Researcher: The target is an HTH (helix-turn-helix) domain-containing protein from Flavobacteriales, possibly just one domain of it, and the binder is a nanobody.

Target sequence: MDIRIIIRIHNLVHIQQTGSPKSLAENLKLSERMVYHYLNYMKLEMNAPIVYNFKKQSYCYTEDAGFCFVRN

Starting binder: EVQLVESGGGTVQPGGSLRLSCEVSGTDVSYYNYGWDRQAPGKQRELVATISIEGTTDYADSVKGRFAISRDKDKNTVYLEMNNLKPEDTAVYYCDVWGIDPRYGEVVMSWGQGTQVTVSS

A model of the two together, with the target as the first chain:
Amino acid sequence: MDIRIIIRIHNLVHIQQTGSPKSLAENLKLSERMVYHYLNYMKLEMNAPIVYNFKKQSYCYTEDAGFCFVRN
Amino acid sequence: EVQLVESGGGTVQPGGSLRLSCEVSGTDVSYYNYGWDRQAPGKQRELVATISIEGTTDYADSVKGRFAISRDKDKNTVYLEMNNLKPEDTAVYYCDVWGIDPRYGEVVMSWGQGTQVTVSS
């Protein structure tokens, strides 16, 4: 896992501007599958409350993300 | 929860064929992307084949023309048809799933327990 990519994903999720899974993958220069690896890691290991909002076409946090980077 | 159970592995001679099955439960097979990974002893896990939610398939160069991924909505199952098998295809094969849960947008990524494929004379 590249921490720089995690930080980029976090910033985009926080401002609700990731785009679709495909657009996010293109932005990060990753495969779509690799983007899901990062999102799943953030969800499970960093307790990030990430969901996809279909209307906004963005990954979003469901609660205050300021605590997402605190270790369990 | 989405669960995946692989089957169909076994021992086969070089040039032989096998069809792996990945039974999907907890969801409709048509809602997600699926793939098959493999891992041989002492090697890194390798993505072998994928099928997108739209039905687009992709393959690793090492298996193009020999392997085919598909899914069957009626049986809620993903298949990997493997033809002209070679000793270097020997590995544990894992079915995996990724995508967005269509109801709440939850990130889904999971894989099964794996099934052993051994190609030996």

Where do they meet?

Modeller: The site spans target helices, including R33, Y36 and K43, strand residues such as Y52 and Y59, and loop residue F54. Numbering is sequential along each chain, without an antibody scheme. All structures and binding outcomes here are computed, not measured.

The binder's framework residues D37 and L47 meet target R33, D37 through a salt bridge. Most other contacts come from its third binding loop, CDR3, between D96 and M109. Each design changes the parent, meaning the best binder so far.

Researcher: Take I100W, G105A and E106Y. I100 rests against target P21, Y36, Y52 and F54, G105 hydrogen-bonds backbone to backbone with target Y52, and E106 salt-bridges target K43. What happens to the strength of the complex?

Modeller: It is predicted to weaken, and no reliable binding arrangement emerges. Added bulk or the loss of the negative charge could be responsible. The starting design remains the parent.

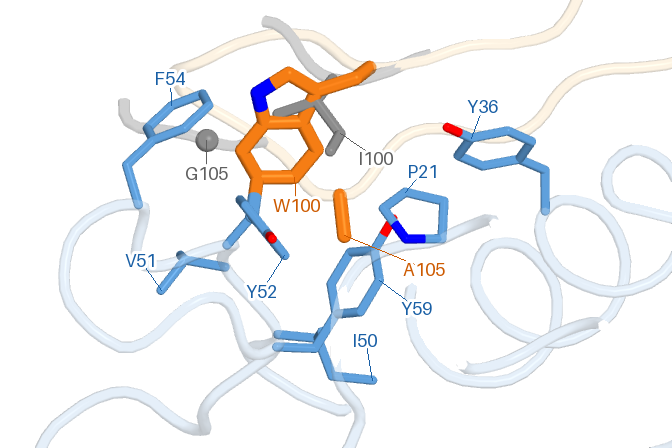
I100W and G105A near target P21, Y36, Y52 and F54, with old side chains gray, new ones orange and target residues blue. The close-ups each come from a single predicted structure, whose polar contacts are dashed; the description keeps to bonds found in a majority of the models.

Researcher: Would G99S, G105H and V108F bind any differently from the parent? G99 and V108 only graze target Y36, while G105 has that backbone bond.

Modeller: Yes, more weakly in the prediction, with the binder's placement uncertain. All three side chains grow, so the loop may no longer fit.

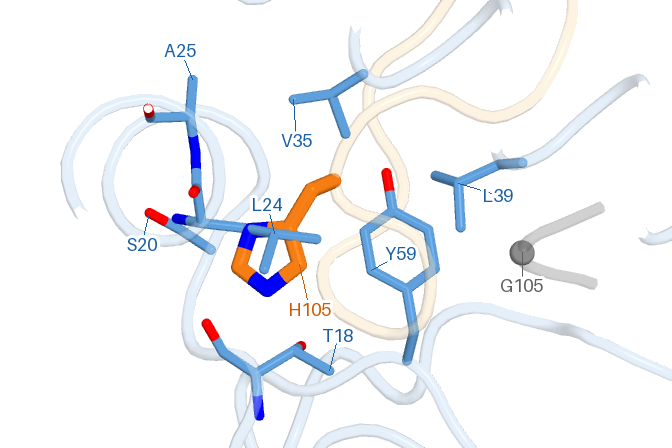
G105H laid onto the parent's pose, near target L24, V35, L39 and Y59.

Researcher: Predict target engagement with G105M and E106Y, at the positions bonded to target Y52 and K43.

Modeller: Probably weaker, with no dependable structure to inspect. Glycine allows close backbone approach and unusual turns, which methionine may hinder, and tyrosine cannot form a salt bridge.

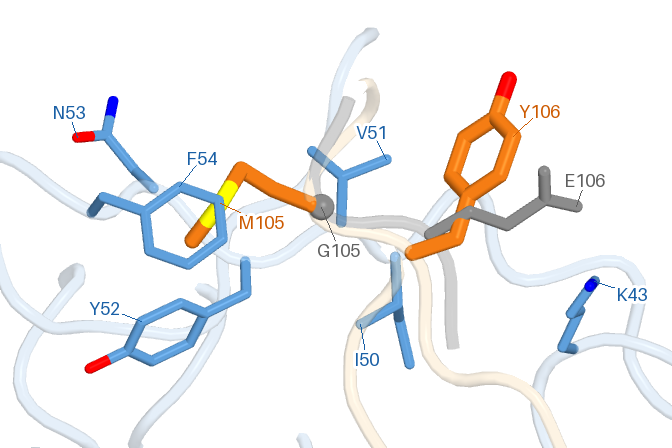
G105M and E106Y laid onto the parent's pose, near target K43, V51 and Y52.

Researcher: Good or bad for binding: W98F with M109L? W98 lies against target R33 and Y36, and M109 against target Y36, H37 and N40.

Modeller: Bad, as predicted, and the new contacts are unresolved. A smaller ring and a shorter, branched chain may cover this helix less well.

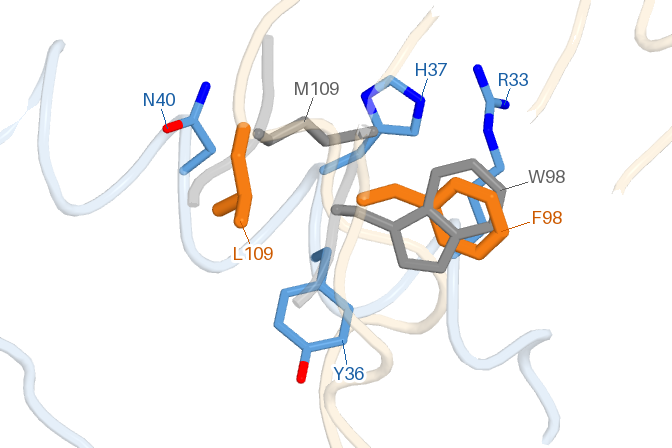
M109L and W98F laid onto the parent's pose, beside target R33, Y36, H37 and N40.

Researcher: What does W98F do to the complex when paired with E106S? That alters the ring on target R33 and Y36 and the partner of target K43.

Modeller: The pair is expected to weaken it, again without a clear binding mode. Serine is too short and uncharged to replace the salt bridge, though phenylalanine may share the blame.

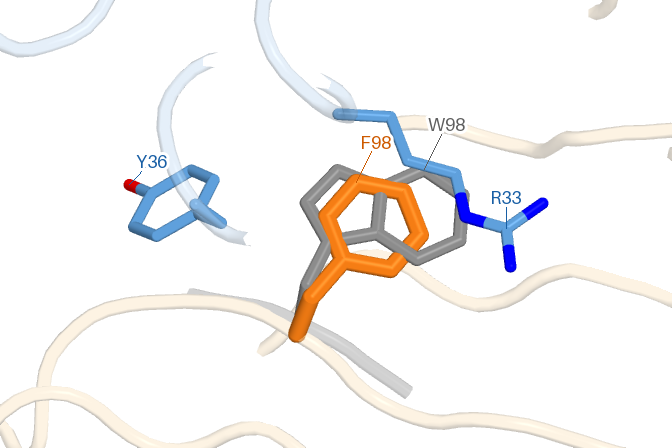
W98F beside target R33 and Y36.

Researcher: Would W98Y with D101E make any difference? The same ring changes, along with an aspartate that just brushes target F54.

Modeller: Yes, predicted binding is stronger, and this design becomes the parent. Y98 still lies against target R33 and Y36, and E101 still only brushes F54. Tyrosine's polar hydroxyl may suit the arginine's surroundings, but the contacts don't explain the gain or assign it to either change.

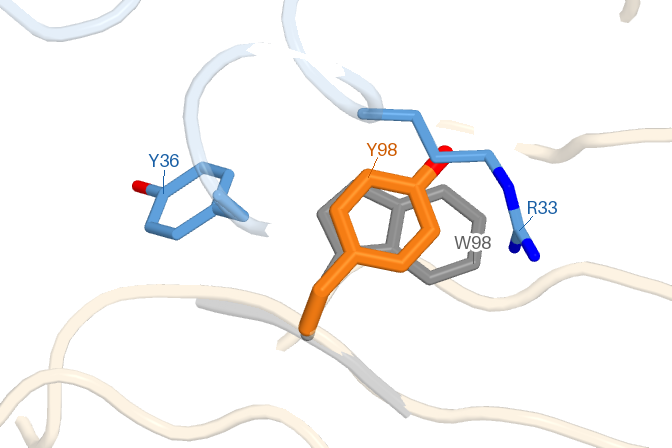
W98Y beside target R33 and Y36.

Researcher: What do you expect for engagement from G35A, D96A and Y98G? G35, in CDR1, skims target R33, D96 salt-bridges it, and Y98 contacts it and target Y36.

Modeller: Probably much weaker engagement, with no trustworthy placement. Removing the acid and the ring together plausibly strips away much of the surface that receives target R33.

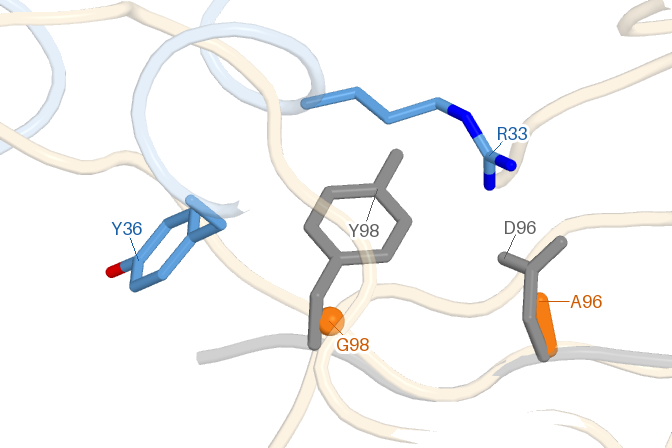
Y98G and D96A laid onto the parent's pose, beside target R33 and Y36.

Researcher: Are G35P, G99K and Y104G good or bad? The old residues have only marginal contact with target R33, Y36 and V51, respectively.

Modeller: Very bad for predicted binding, and the complex is poorly defined. Little direct contact is at stake, so the cause may be the binder's shape: proline restricts the backbone, lysine adds bulk and glycine loosens the loop.

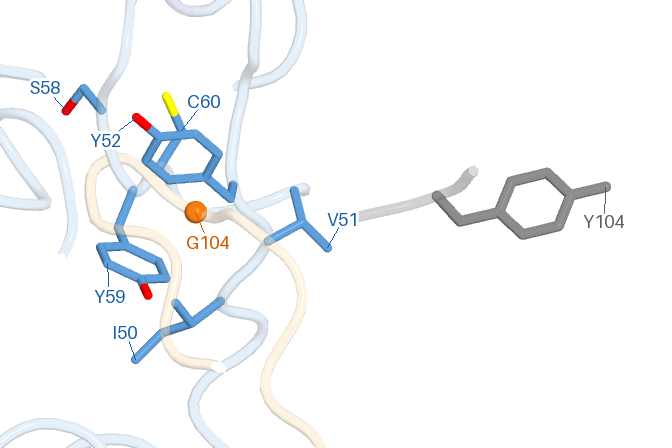
Y104G laid onto the parent's pose, near target V51, Y52 and Y59.

Researcher: How do G99V and E106Q affect the strength of the complex? G99 grazes target Y36, and E106 pairs with target K43.

Modeller: They are predicted to weaken it greatly, leaving the contacts uncertain. Glutamine keeps glutamate's size without its charge, and branched valine may strain the loop. Either could matter.

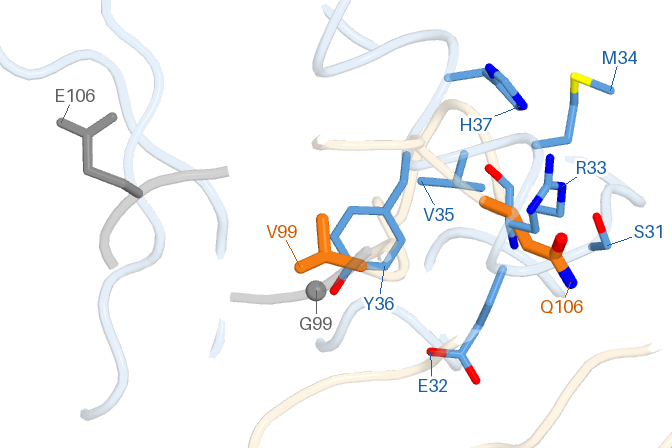
E106Q and G99V laid onto the parent's pose, with target E32, R33, Y36 and H37.

Researcher: Would D96Y alone, replacing a salt bridge partner of target R33, alter binding?

Modeller: Yes, computed binding is far weaker, with no settled arrangement. Position 96 sits at the base of CDR3, where a rigid ring may be too bulky to compensate for the lost salt bridge.

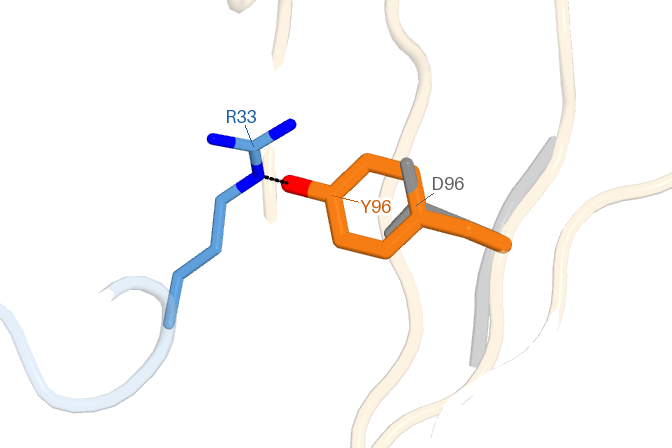
D96Y beside target R33.

Researcher: Predict the consequence of I100E. The isoleucine sits among target P21, Y36, Y52 and F54.

Modeller: Probably much stronger engagement, and the change is carried forward. E100 hydrogen-bonds to target Y36 and Y59 while lying against both and Y52. Binder E106 also settles against target K43. This aromatic patch looks greasy, but tyrosines carry hydroxyl groups, and glutamate likely offers them a partner that isoleucine cannot.

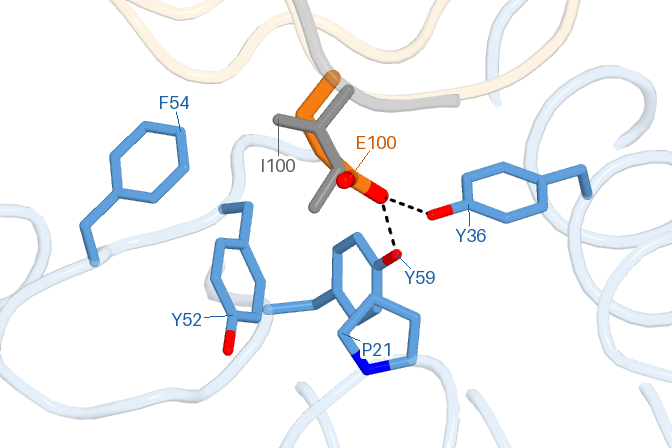
I100E among target P21, Y36, Y52, F54 and Y59.

Researcher: Good or bad: T50N, D96M and E100T? Binder T50, in CDR2, skims target R33, D96 salt-bridges it, and E100 has those tyrosine bonds.

Modeller: Good for predicted binding, so all three enter the parent. N50 has no persistent target contact, and M96 lies along target R33. T100 keeps the hydrogen bonds to target Y36 and Y59 and the contact with Y52, and adds a backbone hydrogen bond to Y36. Binder V107 trades contact with target Y59 for N40, while E106 fits less closely against target K43 but keeps its salt bridge.

Threonine may serve the tyrosines more compactly, and flexible methionine may suit arginine's hydrocarbon stem, but no single change can take the credit.

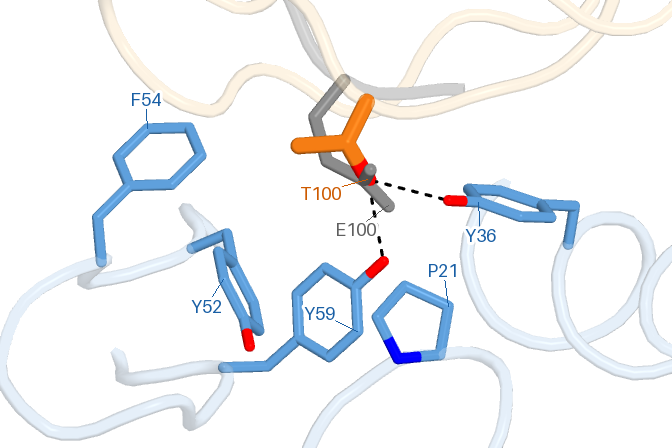
E100T among target P21, Y36, Y52, F54 and Y59.

Researcher: What do Y98W, G99A and R103Y do to the complex? Y98 contacts target R33 and Y36, while G99 and R103 just brush target Y36 and F54, respectively.

Modeller: They weaken it sharply in the prediction. W98 keeps target Y36 but loses R33, A99 still only brushes Y36, and Y103 makes no lasting contact. Losing the ring's support for the arginine may contribute, as may replacing the glycine.

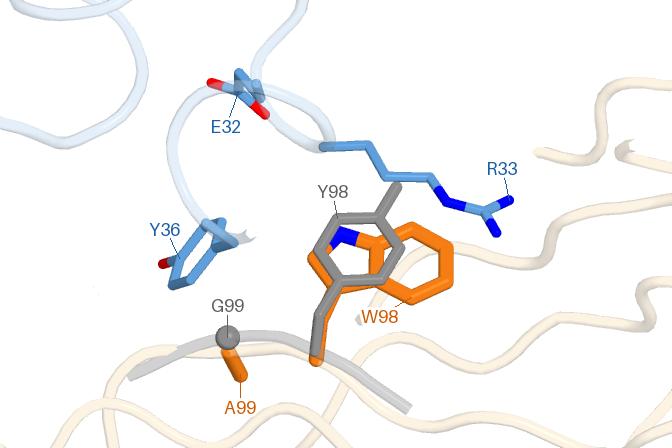
Y98W and G99A near target E32, R33 and Y36.

Researcher: Would M96D with Y98F bind differently from the parent? Both old residues lean on target R33, and Y98 also on target Y36.

Modeller: Yes, it is expected to bind more weakly, although D96 restores the salt bridge and F98 keeps both contacts. The tyrosine hydroxyl may matter, or methionine may serve better here than a charge that must shed water to pair.

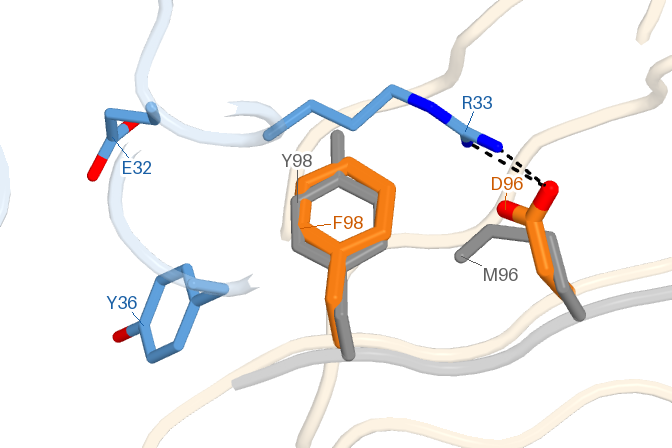
Y98F and M96D near target E32, R33 and Y36.

Researcher: What is the forecast for M96A and Y104R? M96 contacts target R33, and Y104 hardly reaches target V51 and Y52.

Modeller: Probably far weaker engagement. A96 scarcely reaches target R33, and R104 is as peripheral as the tyrosine. A gap left by the short alanine is a plausible cause, though the new positive charge may contribute.

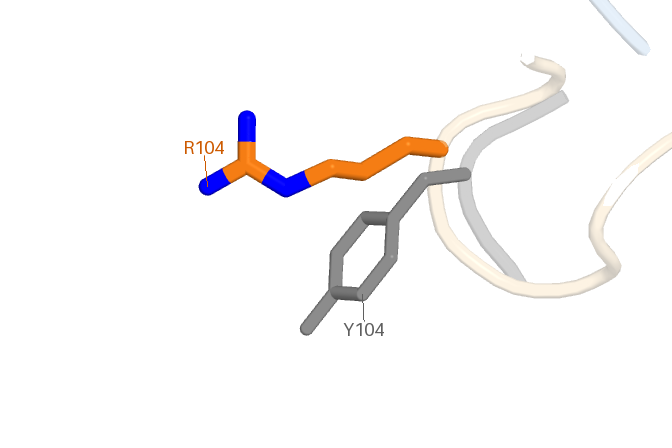
Y104R, with no target residue close enough to be drawn.

Researcher: Is P102I good or bad for binding? The proline makes only glancing contact with target F54.

Modeller: Very bad, by the prediction. I102 has the same glancing contact, and binder V107 even gains contact with target Y36, so the contacts don't explain it. Proline's constrained backbone may help hold CDR3 in shape.

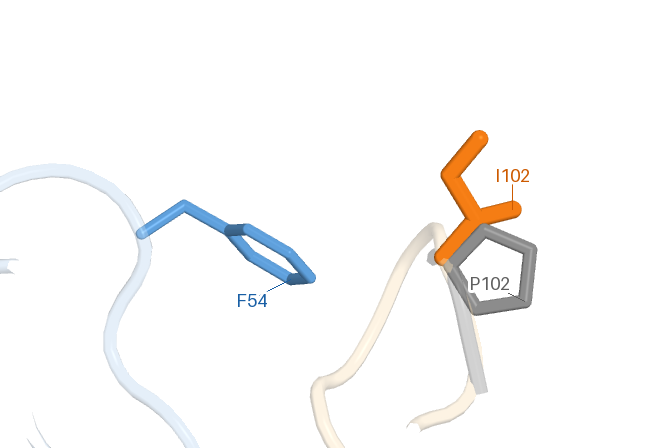
P102I beside target F54.

Researcher: What does Y104F do to the strength of the complex? Y104 sits at the fringe of target V51 and Y52.

Modeller: Nothing notable is predicted, and the parent stays. F104 remains at the fringe, while elsewhere binder E54 comes near the like charge of target E32. The hydroxyl at 104 appears dispensable.

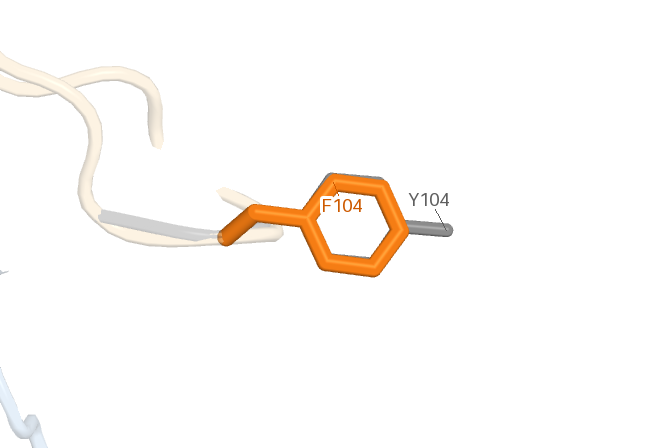
Y104F, with no target residue near enough to be drawn.

Researcher: Would P102W, replacing the proline that grazes target F54, change binding?

Modeller: Yes, modelled binding is weaker, though the drop is smaller than with isoleucine. Even tryptophan only grazes target F54, which fits the idea that this position mainly shapes the loop.

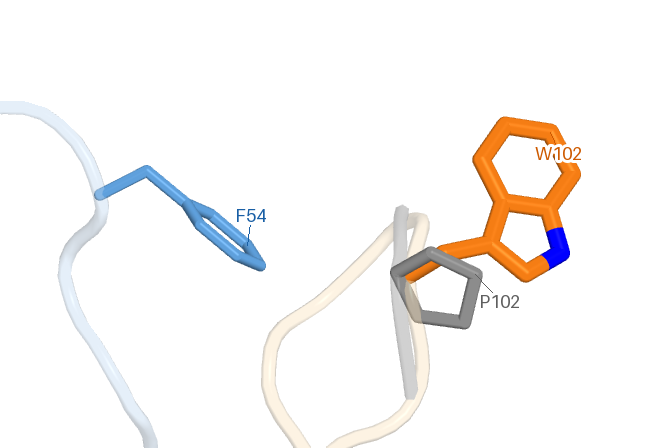
P102W beside target F54.

Researcher: Predict engagement with G99S, Y104R and G105K. G99 skims target Y36, Y104 skims target V51 and Y52, and G105 bonds to the Y52 backbone.

Modeller: Probably much weaker, with no reliable placement. Replacing both glycines may distort the loop, and added positive charge may be unwelcome at a site bearing R33 and K43.

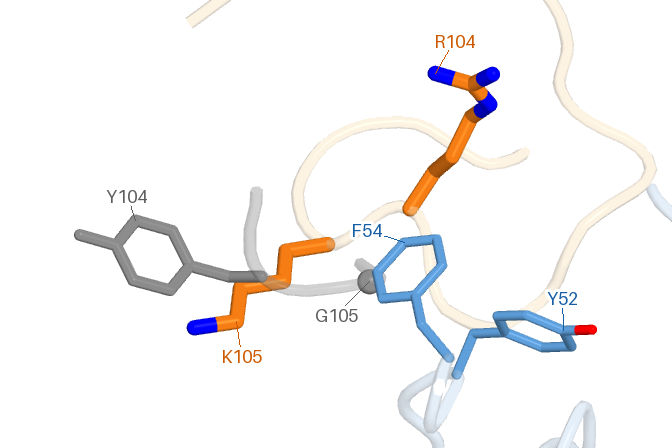
G105K and Y104R laid onto the parent's pose, near target Y52 and F54.

Researcher: Which design comes out best overall?

Modeller: The one carrying T50N, D96M, W98Y, I100T and D101E relative to the start. Its predicted binding is far better, and its interface is modelled with confidence.

Final binder: EVQLVESGGGTVQPGGSLRLSCEVSGTDVSYYNYGWDRQAPGKQRELVANISIEGTTDYADSVKGRFAISRDKDKNTVYLEMNNLKPEDTAVYYCMVYGTEPRYGEVVMSWGQGTQVTVSS

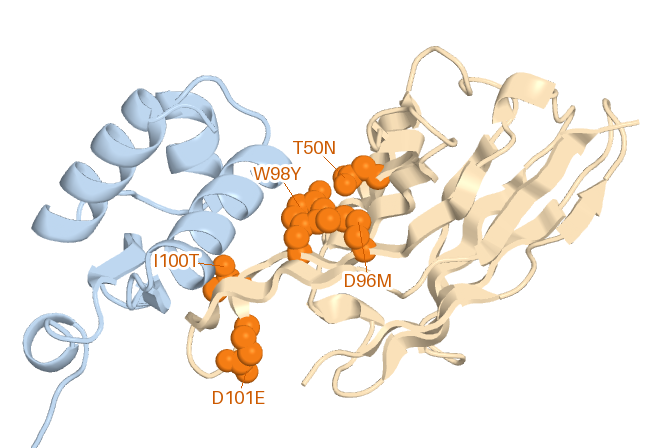
The whole final complex, with the target pale blue, the binder pale orange and side chains that differ from the start as orange spheres.

Researcher: So what does this target want from a binder?

Modeller: Most clearly, the predictions favor a hydrogen-bonding side chain at binder position 100, facing target Y36 and Y59. Glutamate gives a large predicted gain by itself, and threonine fills that role in the best design. Around target R33, they favor binder D37 for charge pairing, flexible M96 and aromatic Y98, although those last two gains come only alongside other changes.

The best design also keeps the backbone bond from G105 to target Y52 and the salt bridge from acidic E106 to target K43. Nonpolar V107 covers target L39 and N40, with a backbone hydrogen bond to K43, and M109 covers target Y36, H37 and N40.

The predictions argue against tyrosine at 96 and against replacing P102. Designs that replace G99 or G105, remove the charge at 106, or put alanine at 96 or arginine at 104 also fare worse, always in combination. They favor matching the target's tyrosine hydroxyls while preserving the residues likely to shape CDR3, even those that hardly meet the target.